Nanobody replacements against a YjbQ family protein

The target is a YjbQ family protein from Bacillaceae: MVEITIQSKGFNHSYDITEQVTDALSQLEPSSGLAKVCVTGSTVGLTVMRYEPGTIHDLLQCLESIASKNKQYEHFNTTGDPNGFSHVWSSMIGTSVMVPYKNHKLACSDSHRVVLFDFDLREAERKIYVDR

The starting binder is a nanobody: EVQLVESGGGVVQPGGSLRLSCAASGFTISKYLTYWYRQAAGIERELIASIVGGGYSYYVDSVKGRFTISRDNSENTMYLQMNSLRAEDTGLYYCAKPKDEDEDGYELKEGNLYWGQGTLVTVSS

The predicted pose of the binder on its target:
């Protein structure tokens, strides 16, 4: 299992971690298969997407329309943390993906990126794990 | 040891303003989630506002637009500016900080918080 560390600036930053995942895959046997990529945390999202400004905007607008950042969440009543939307967005996107790889490299198009979103309202260190 | 000390309470007329202070020691106030609570007589403490380490602040509807959190990092102090005060704002005001610094899974209970001793605000004519 290979660990990747990202120093996240919080909301609403995202990180293309494709190269880090590719480097992690180069350390794994067998050289081809389906890799598991997981992030720890409940206010982050991990997905494979077209990583460009238009698609990013459309994704965030969709999340906002379903679970607005400015809405009052029960999470605030139970924890005092105003990041209820961050947890909802995280649950909707998910915190893991499976990616095909071949000869120690991602078997996806170069335009398909492994992307970490940070939805939380504070800076954090985020740990991603790659394993087969 | 974490300590929180509130000050600035007093008697004020309806429509008036008051600024509360929460002096912190044992932690850097600008880096952690912190709260303002209030307690009216005969009622449980209620959370009215919070501020996260990054500076984002949140207010319950009953105080939104009237109360504002700010911080002075050089004094390690959080403030609550209270404007347009009403009789129903009368109560004992506390600042609080979670004991658990884990970003996830924290449950808000009195035993999970560091508390100040409170400062009394009375809104009456």
């Amino acid at each position: 299992m290979v660990e990747i560390t990202i120093q996240s600036k919080g909301f609403n930053h995202s990180y293309d971690i494709t190269e880090q995942v590719t480097d992690a895959l180069s350390q794994l046997e067998p050289s081809s298969g389906l890799a598991k990529v997981c992030v720890t945390g409940s206010t982050v999202g991990l997905t494979v997407m077209r990583y460009e400004p238009g698609t990013i905007h459309d994704l965030l607008q969709c999340l906002e329309s379903i679970a607005s950042k400015n809405k009052q969440y029960e999470h605030f009543n139970t924890t005092g943390d105003p990041n209820g939307f961050s947890h909802v967005w995280s649950s909707m996107i998910g915190t893991s993906v499976m990616v095909p790889y071949k000869n120690h490299k991602l078997a996806c198009s170069d335009s398909h990126r492994v992307v970490l979103f940070d939805f939380d309202l504070r800076e954090a260190e985020r740990k991603i794990y790659v394993d087969r | 040891e974490v300590q929180l000390v509130e000050s600035g309470g007093g008697v004020v007329q309806p429509g008036g303003s008051l600024r509360l202070s929460c002096a912190a020691s044992g932690f850097t106030i600008s880096k952690y989630l912190t709260y303002w609570y209030r307690q009216a007589a005969g009622i449980e403490r209620e959370l009215i506002a919070s501020i996260v380490g990054g500076g984002y602040s949140y207010y319950v509807d009953s105080v939104k637009g009237r109360f504002t959190i700010s911080r002075d990092n050089s004094e390690n102090t959080m403030y609550l500016q209270m404007n347009s005060l009403r009789a129903e704002d009368t109560g004992l005001y506390y600042c609080a900080k979670p004991k658990d610094e884990d970003e996830d899974g924290y449950e808000l209970k009195e035993g999970n918080l560091y508390w100040g001793q409170g400062t009394l605000v009375t809104v009456s004519s």

The site centres on target residues Q72 to P82, where a short helix runs into a loop, and extends to the loops carrying S42 and D120 to R122. The nanobody meets it with its three binding loops, CDR1, CDR2 and CDR3. Numbering runs sequentially along each chain and follows no antibody scheme.

All structures and binding effects here are computed predictions, not measurements. Each trial makes replacements in the template, the best design so far, and is compared with it.

Q: What does L33Q, in CDR1, do to the starting design?

A: Computed binding goes down, and the template stays. Leucine rests against target D81, whereas the glutamine variant cannot be placed reliably on the target. A nonpolar side chain may suit this spot better, but there are no new contacts to judge by.

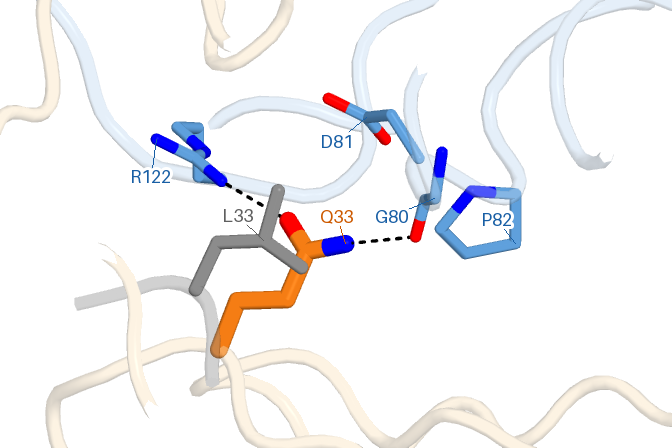
L33Q is shown near target G80, D81, P82 and R122, with the old side chain gray, the new one orange and the target residues blue. The close-ups each come from a single predicted structure, whose polar contacts are dashed; some don't hold up in repeat predictions, and the text doesn't count them.

Q: How does Y58N, in CDR2, fare?

A: Computed binding goes up, and N58 enters the template. Tyrosine lies against target Q72, F76 and P82. The smaller asparagine keeps the F76 contact and hydrogen-bonds to Q72, as does the backbone of binder Y59. These polar pairings seem to outweigh the packing on target P82 that binder positions 56 and 58 give up.

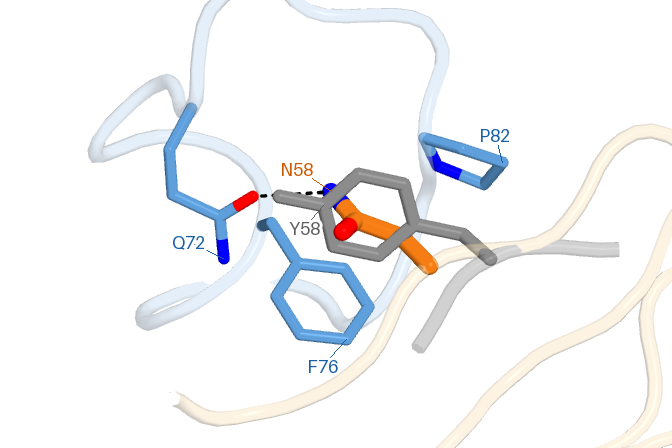
Y58N is shown with target Q72, F76 and P82.

Q: What follows from Y106V, in CDR3?

A: Computed binding rises sharply, so V106 is carried forward. Tyrosine has no lasting contact, while valine sits against target T79. Binder G54 gains a backbone hydrogen bond with target L121, and binder E103 lies against target R126 and bonds to it through its backbone. The compact side chain probably lets CDR3 settle more closely.

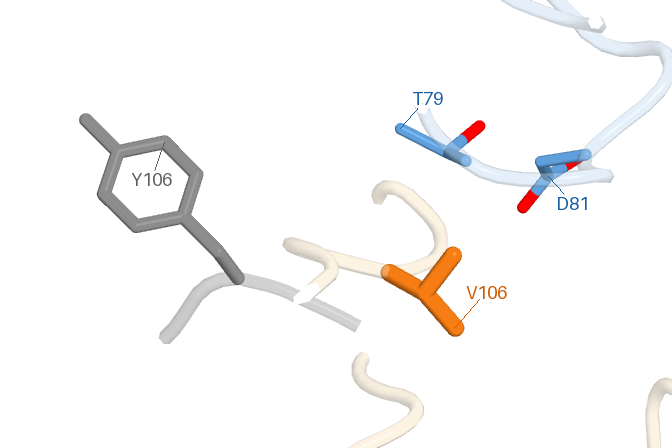
Y106V is shown with target T79 and D81, the old binder overlaid on the new pose.

Q: What is the effect of G111E, in CDR3?

A: It sends computed binding far down, and glycine stays. Neither residue touches the target steadily, so the effect appears indirect, perhaps through loop shapes that favor glycine. Although binder E103 gains a salt bridge to target R126, the template's bridge from binder E101 to target R122 is lost.

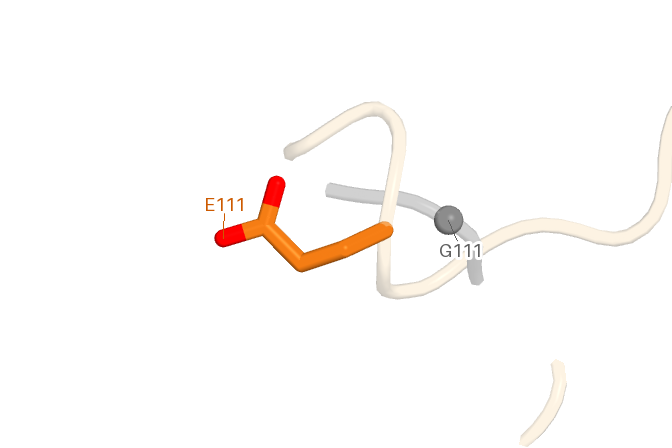
G111E is shown, with no target residue close enough to draw.

Q: How does the CDR2 pair Y56F+N58F compare?

A: Computed binding drops steeply, and neither is kept. Binder F56 retains target L121 and adds target F11. Binder F58 covers target Q72, F76 and P82, but its ring cannot replace the hydrogen bond to Q72, and binder Y59 loses its bond there too. Extra packing seems a poor trade, though the two effects cannot be separated.

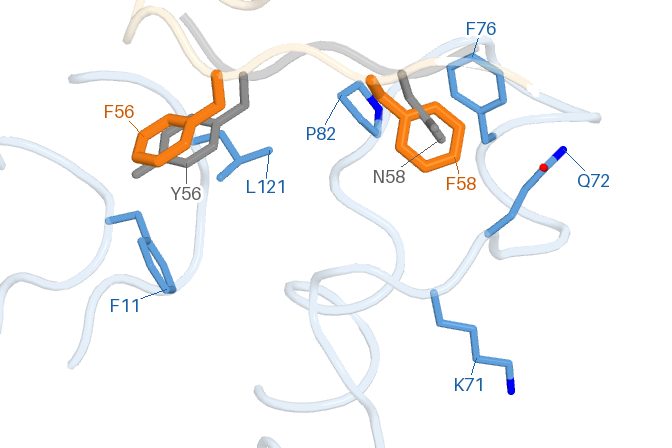
Y56F+N58F is shown with target F11, Q72, F76, P82 and L121.

Q: What happens with E103R, in CDR3?

A: A large fall in computed binding leaves the template unchanged. The pose shifts, and this residue's backbone hydrogen bond moves from target R126 to R122. The salt bridge from binder E101 disappears, as does the backbone bond from binder G54. A positive charge is plausibly unwelcome near these target arginines.

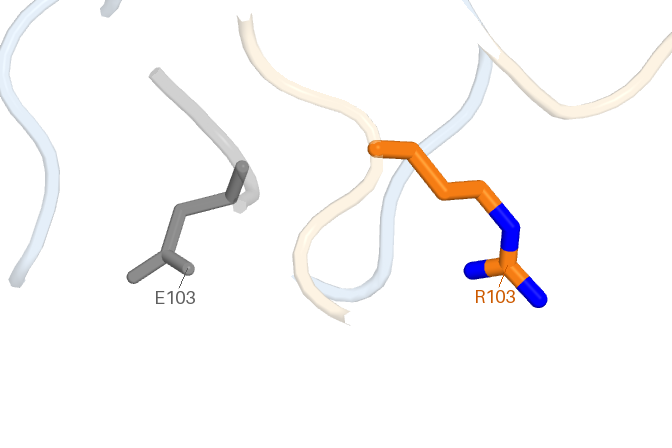
E103R is shown with the old binder overlaid on the new pose and no target residue in range.

Q: Where does V106L, in CDR3, take computed binding?

A: Far down, so valine remains. Valine rests on target T79, but the longer leucine only grazes T78 and T79. Binder E101 and E103 also lose their hold on target R122 and R126. Together with the tyrosine result, this suggests that the loop sits best with a small side chain here.

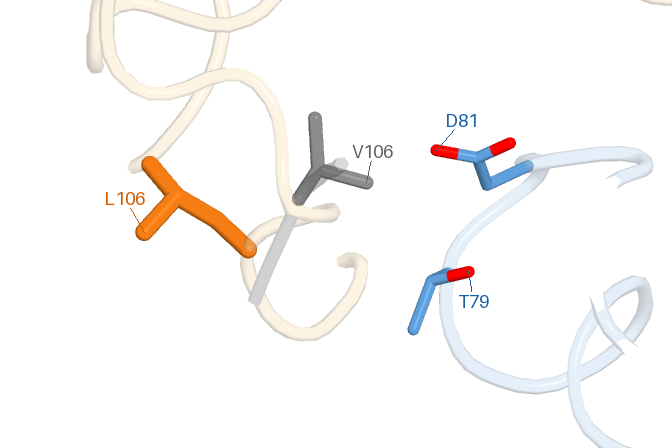
V106L is shown with target T79 and D81.

Q: What comes of D104Q, in CDR3?

A: Computed binding goes down heavily, and aspartate stays. It nestles against target G41, S42 and T43, hydrogen-bonding to the S42 and T43 backbone and the T43 side chain. It also forms a salt bridge with target R126, while its own backbone bonds to target N83 and H87. Glutamine, longer and neutral, loses this network and merely brushes target D81, D120 and R122.

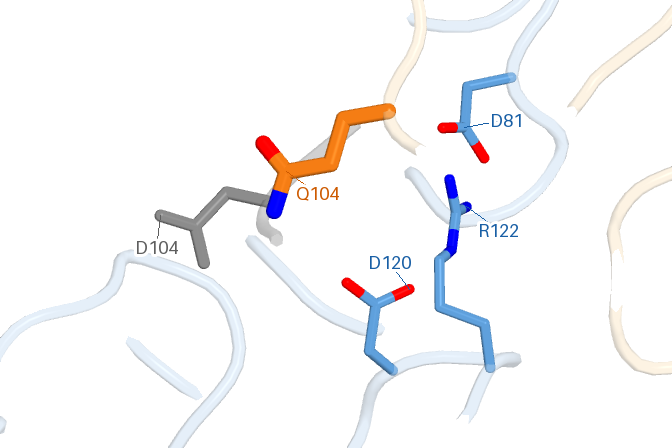
D104Q is shown with target D81, D120 and R122, the old binder overlaid on the new pose.

Q: And D104N, at the same position?

A: Computed binding falls, and the replacement is dropped. Asparagine nearly matches aspartate in size, yet it too loses the network and only skims target D81, D120 and R122. The negative charge therefore seems important, despite the acidic target D120 nearby. A carboxylate suits both backbone NH groups and arginine.

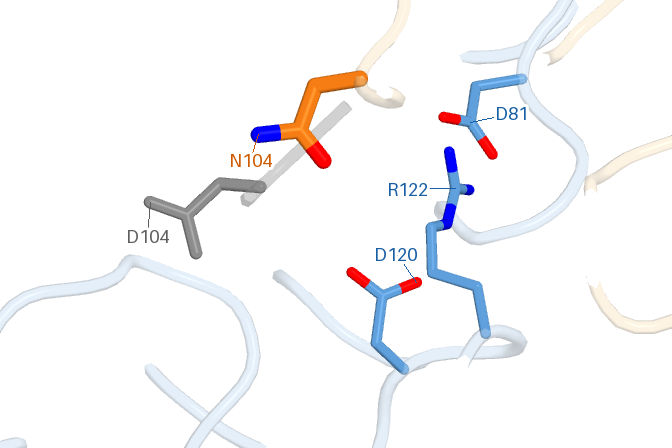
D104N is shown with target D81, D120 and R122, the old binder overlaid on the new pose.

Q: What does V52M do in CDR2?

A: It lowers computed binding greatly, so the template holds. Valine fits against the nonpolar target residues P82 and L121. The longer methionine may not fit there, but this variant yields no dependable pose to confirm that.

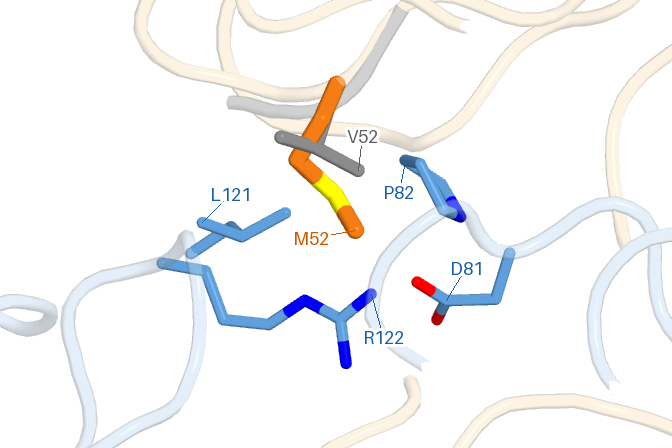
V52M is shown with target D81, P82, L121 and R122.

Q: How does N58T+D104H, spanning CDR2 and CDR3, turn out?

A: Computed binding goes far down, and both are discarded. Threonine touches target F76 and P82, but the hydrogen bonds to target Q72 vanish. Histidine bonds to target D120 in place of the whole aspartate network. Either loss could contribute, and this trial cannot apportion them.

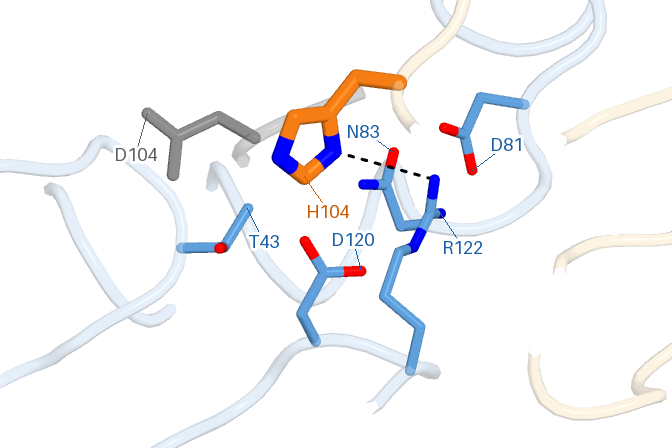
D104H is shown with target T43, D81, N83, D120 and R122, the old binder overlaid on the new pose.

Q: What is the result of V52I, in CDR2?

A: Computed binding declines, and valine is retained. Isoleucine keeps target P82 and L121 and also reaches R122, but the backbone bond between binder G54 and target L121 is lost. Its extra carbon may hold the backbones apart, a size limit that would also fit the methionine result.

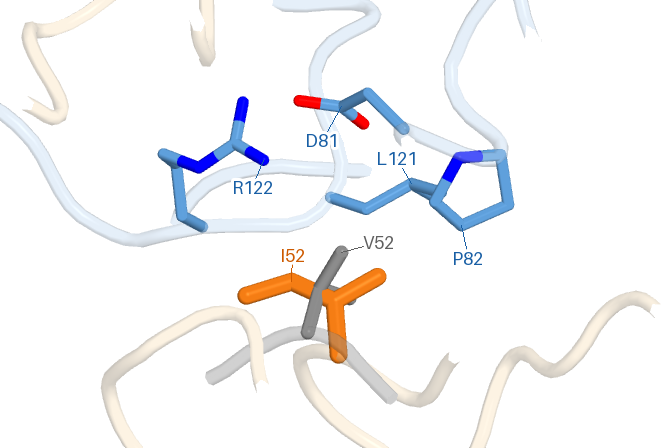
V52I is shown with target D81, P82, L121 and R122.

Q: What about S50T+D104G, in CDR2 and CDR3?

A: The pair brings computed binding down and is set aside. Threonine preserves serine's hydrogen bond to the target G80 backbone and adds packing on target F76, G80 and P82. Glycine, lacking a side chain, gives up the aspartate network. Earlier trials make that the likelier cause, although neither replacement is isolated.

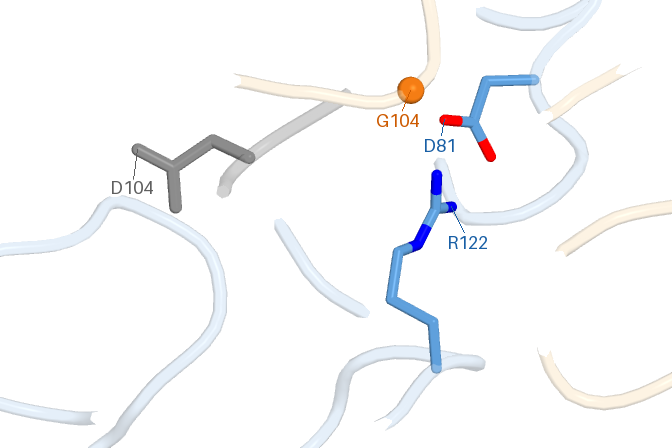
D104G is shown with target D81 and R122, the old binder overlaid on the new pose.

Q: How does the design respond to D102E, in CDR3?

A: Computed binding drops sharply, and D102 stays. Aspartate has only a glancing contact with target R122, and glutamate has no steady partner, so direct contacts explain little. The longer side chain may disturb the loop, since binder E101 loses its salt bridge and binder E103 leaves target R126.

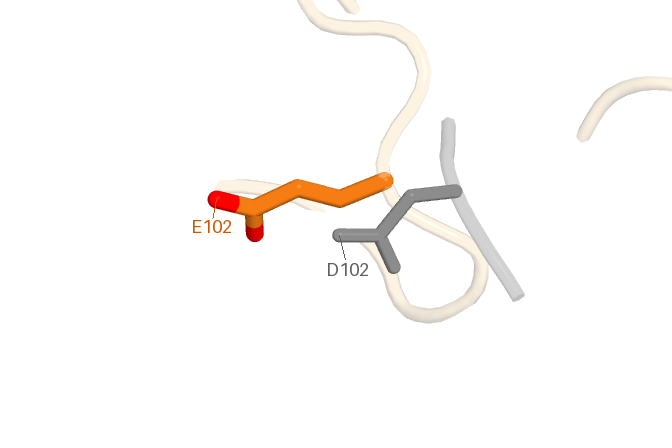
D102E is shown, with no target residue near enough to draw.

Q: What does the CDR2 pair S50T+G55D bring?

A: A large drop in computed binding, so neither is adopted. Here threonine lies against target F76 and P82 without the bond to target G80. Binder position 55 has no steady contact before or after, but binder G54 and Y35 lose their bonds to target L121 and T79, respectively. Removing glycine may reshape CDR2, though G55D is not tested alone.

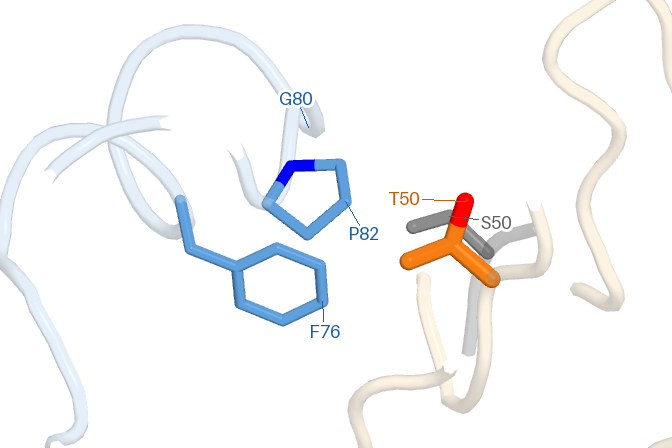
S50T is shown with target F76, G80 and P82.

Q: How does S50T+E110D, in CDR2 and CDR3, compare?

A: Computed binding goes up, and both join the template. Threonine keeps the hydrogen bond to the target G80 backbone and also presses against that residue. Neither acid at binder position 110 has a steady contact, but neighbouring K109 now hydrogen-bonds to the backbone of target N77 and T78, while binder L108 leaves target T79. Either replacement, or both, could be responsible.

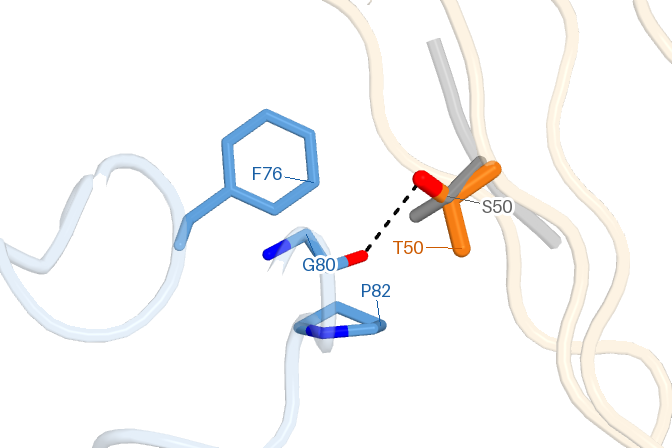
S50T is shown beside target F76, G80 and P82.

Q: What happens with N58K+V106I, in CDR2 and CDR3?

A: Computed binding falls a long way, and the template stands. Lysine still bonds to target Q72 and touches target F76, adding P82, but binder Y59 loses its bond to Q72. Isoleucine lies against target T79, whereas valine in this template makes a backbone hydrogen bond to target D81. Added bulk at either position may upset these backbone contacts.

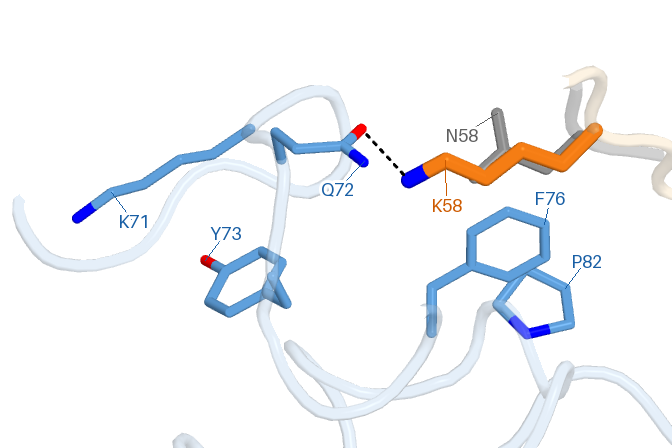
N58K is shown with target K71, Q72, Y73, F76 and P82.

Q: What is the effect of E103K, in CDR3?

A: Computed binding goes down steeply, and glutamate is kept. Lysine leaves target R126 and scarcely reaches target R122. Binder E101 loses its salt bridge, and binder D104 loses contacts with target G41 and S42. As with arginine, reversing the charge appears to unseat the surrounding acidic stretch.

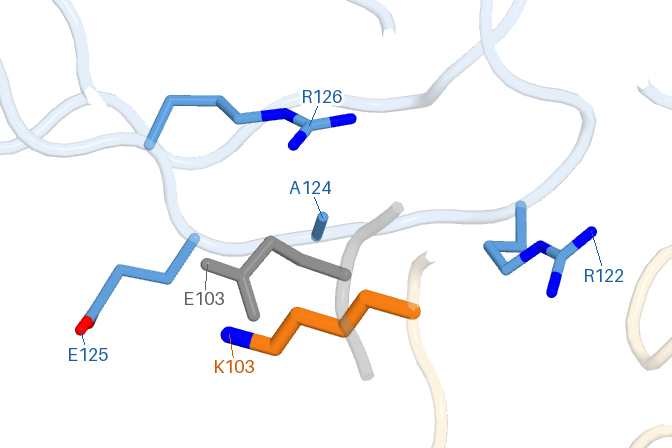
E103K is shown with target R122, A124, E125 and R126.

The best design carries S50T+Y58N+Y106V+E110D. Its computed binding is far above that of the start, and its interface is predicted with moderate confidence.

Its sequence is: EVQLVESGGGVVQPGGSLRLSCAASGFTISKYLTYWYRQAAGIERELIATIVGGGYSNYVDSVKGRFTISRDNSENTMYLQMNSLRAEDTGLYYCAKPKDEDEDGVELKDGNLYWGQGTLVTVSS

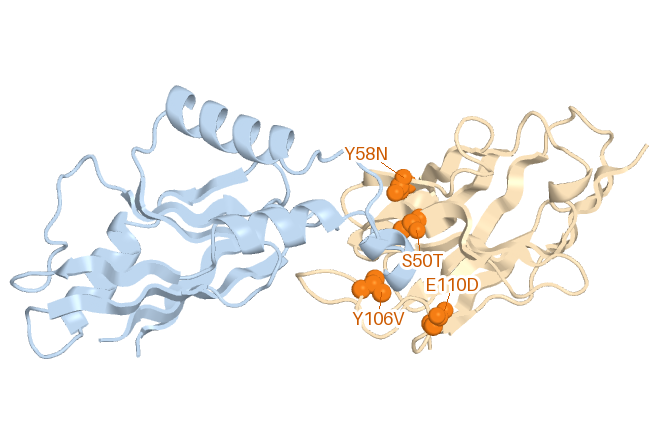
The final complex is shown with the target pale blue, the binder pale orange and the side chains that differ from the start as orange spheres.

Against this target, the predictions favor an acidic CDR3 stretch from E101 to D104. Binder E101 pairs with target R122, and binder E103 lies against target R126. Binder D104 offers a short, charged side chain to target G41 to T43 and R126. A compact valine at binder position 106 appears to help seat this loop, and binder K109 holds the helix at target N77 to T79.

In CDR2, the predictions favor modest side chains that leave backbone hydrogen bonds intact: valine at 52 against target P82 and L121, asparagine at 58 facing target Q72, and a hydroxyl at 50 for target G80. Threonine at 50 is favored only in the trial that pairs it with D110. Binder G54 and Y56 engage target L121, while binder L33 and Y35 cover target T79 to D81.

The predictions argue against a positive charge at binder position 103, loss of the charge at 104, glutamine at 33, and larger side chains at 52, 58 or 106. They also favor keeping binder D102 and G111, where glutamate lowers computed binding greatly even though these positions have little or no direct contact with the target.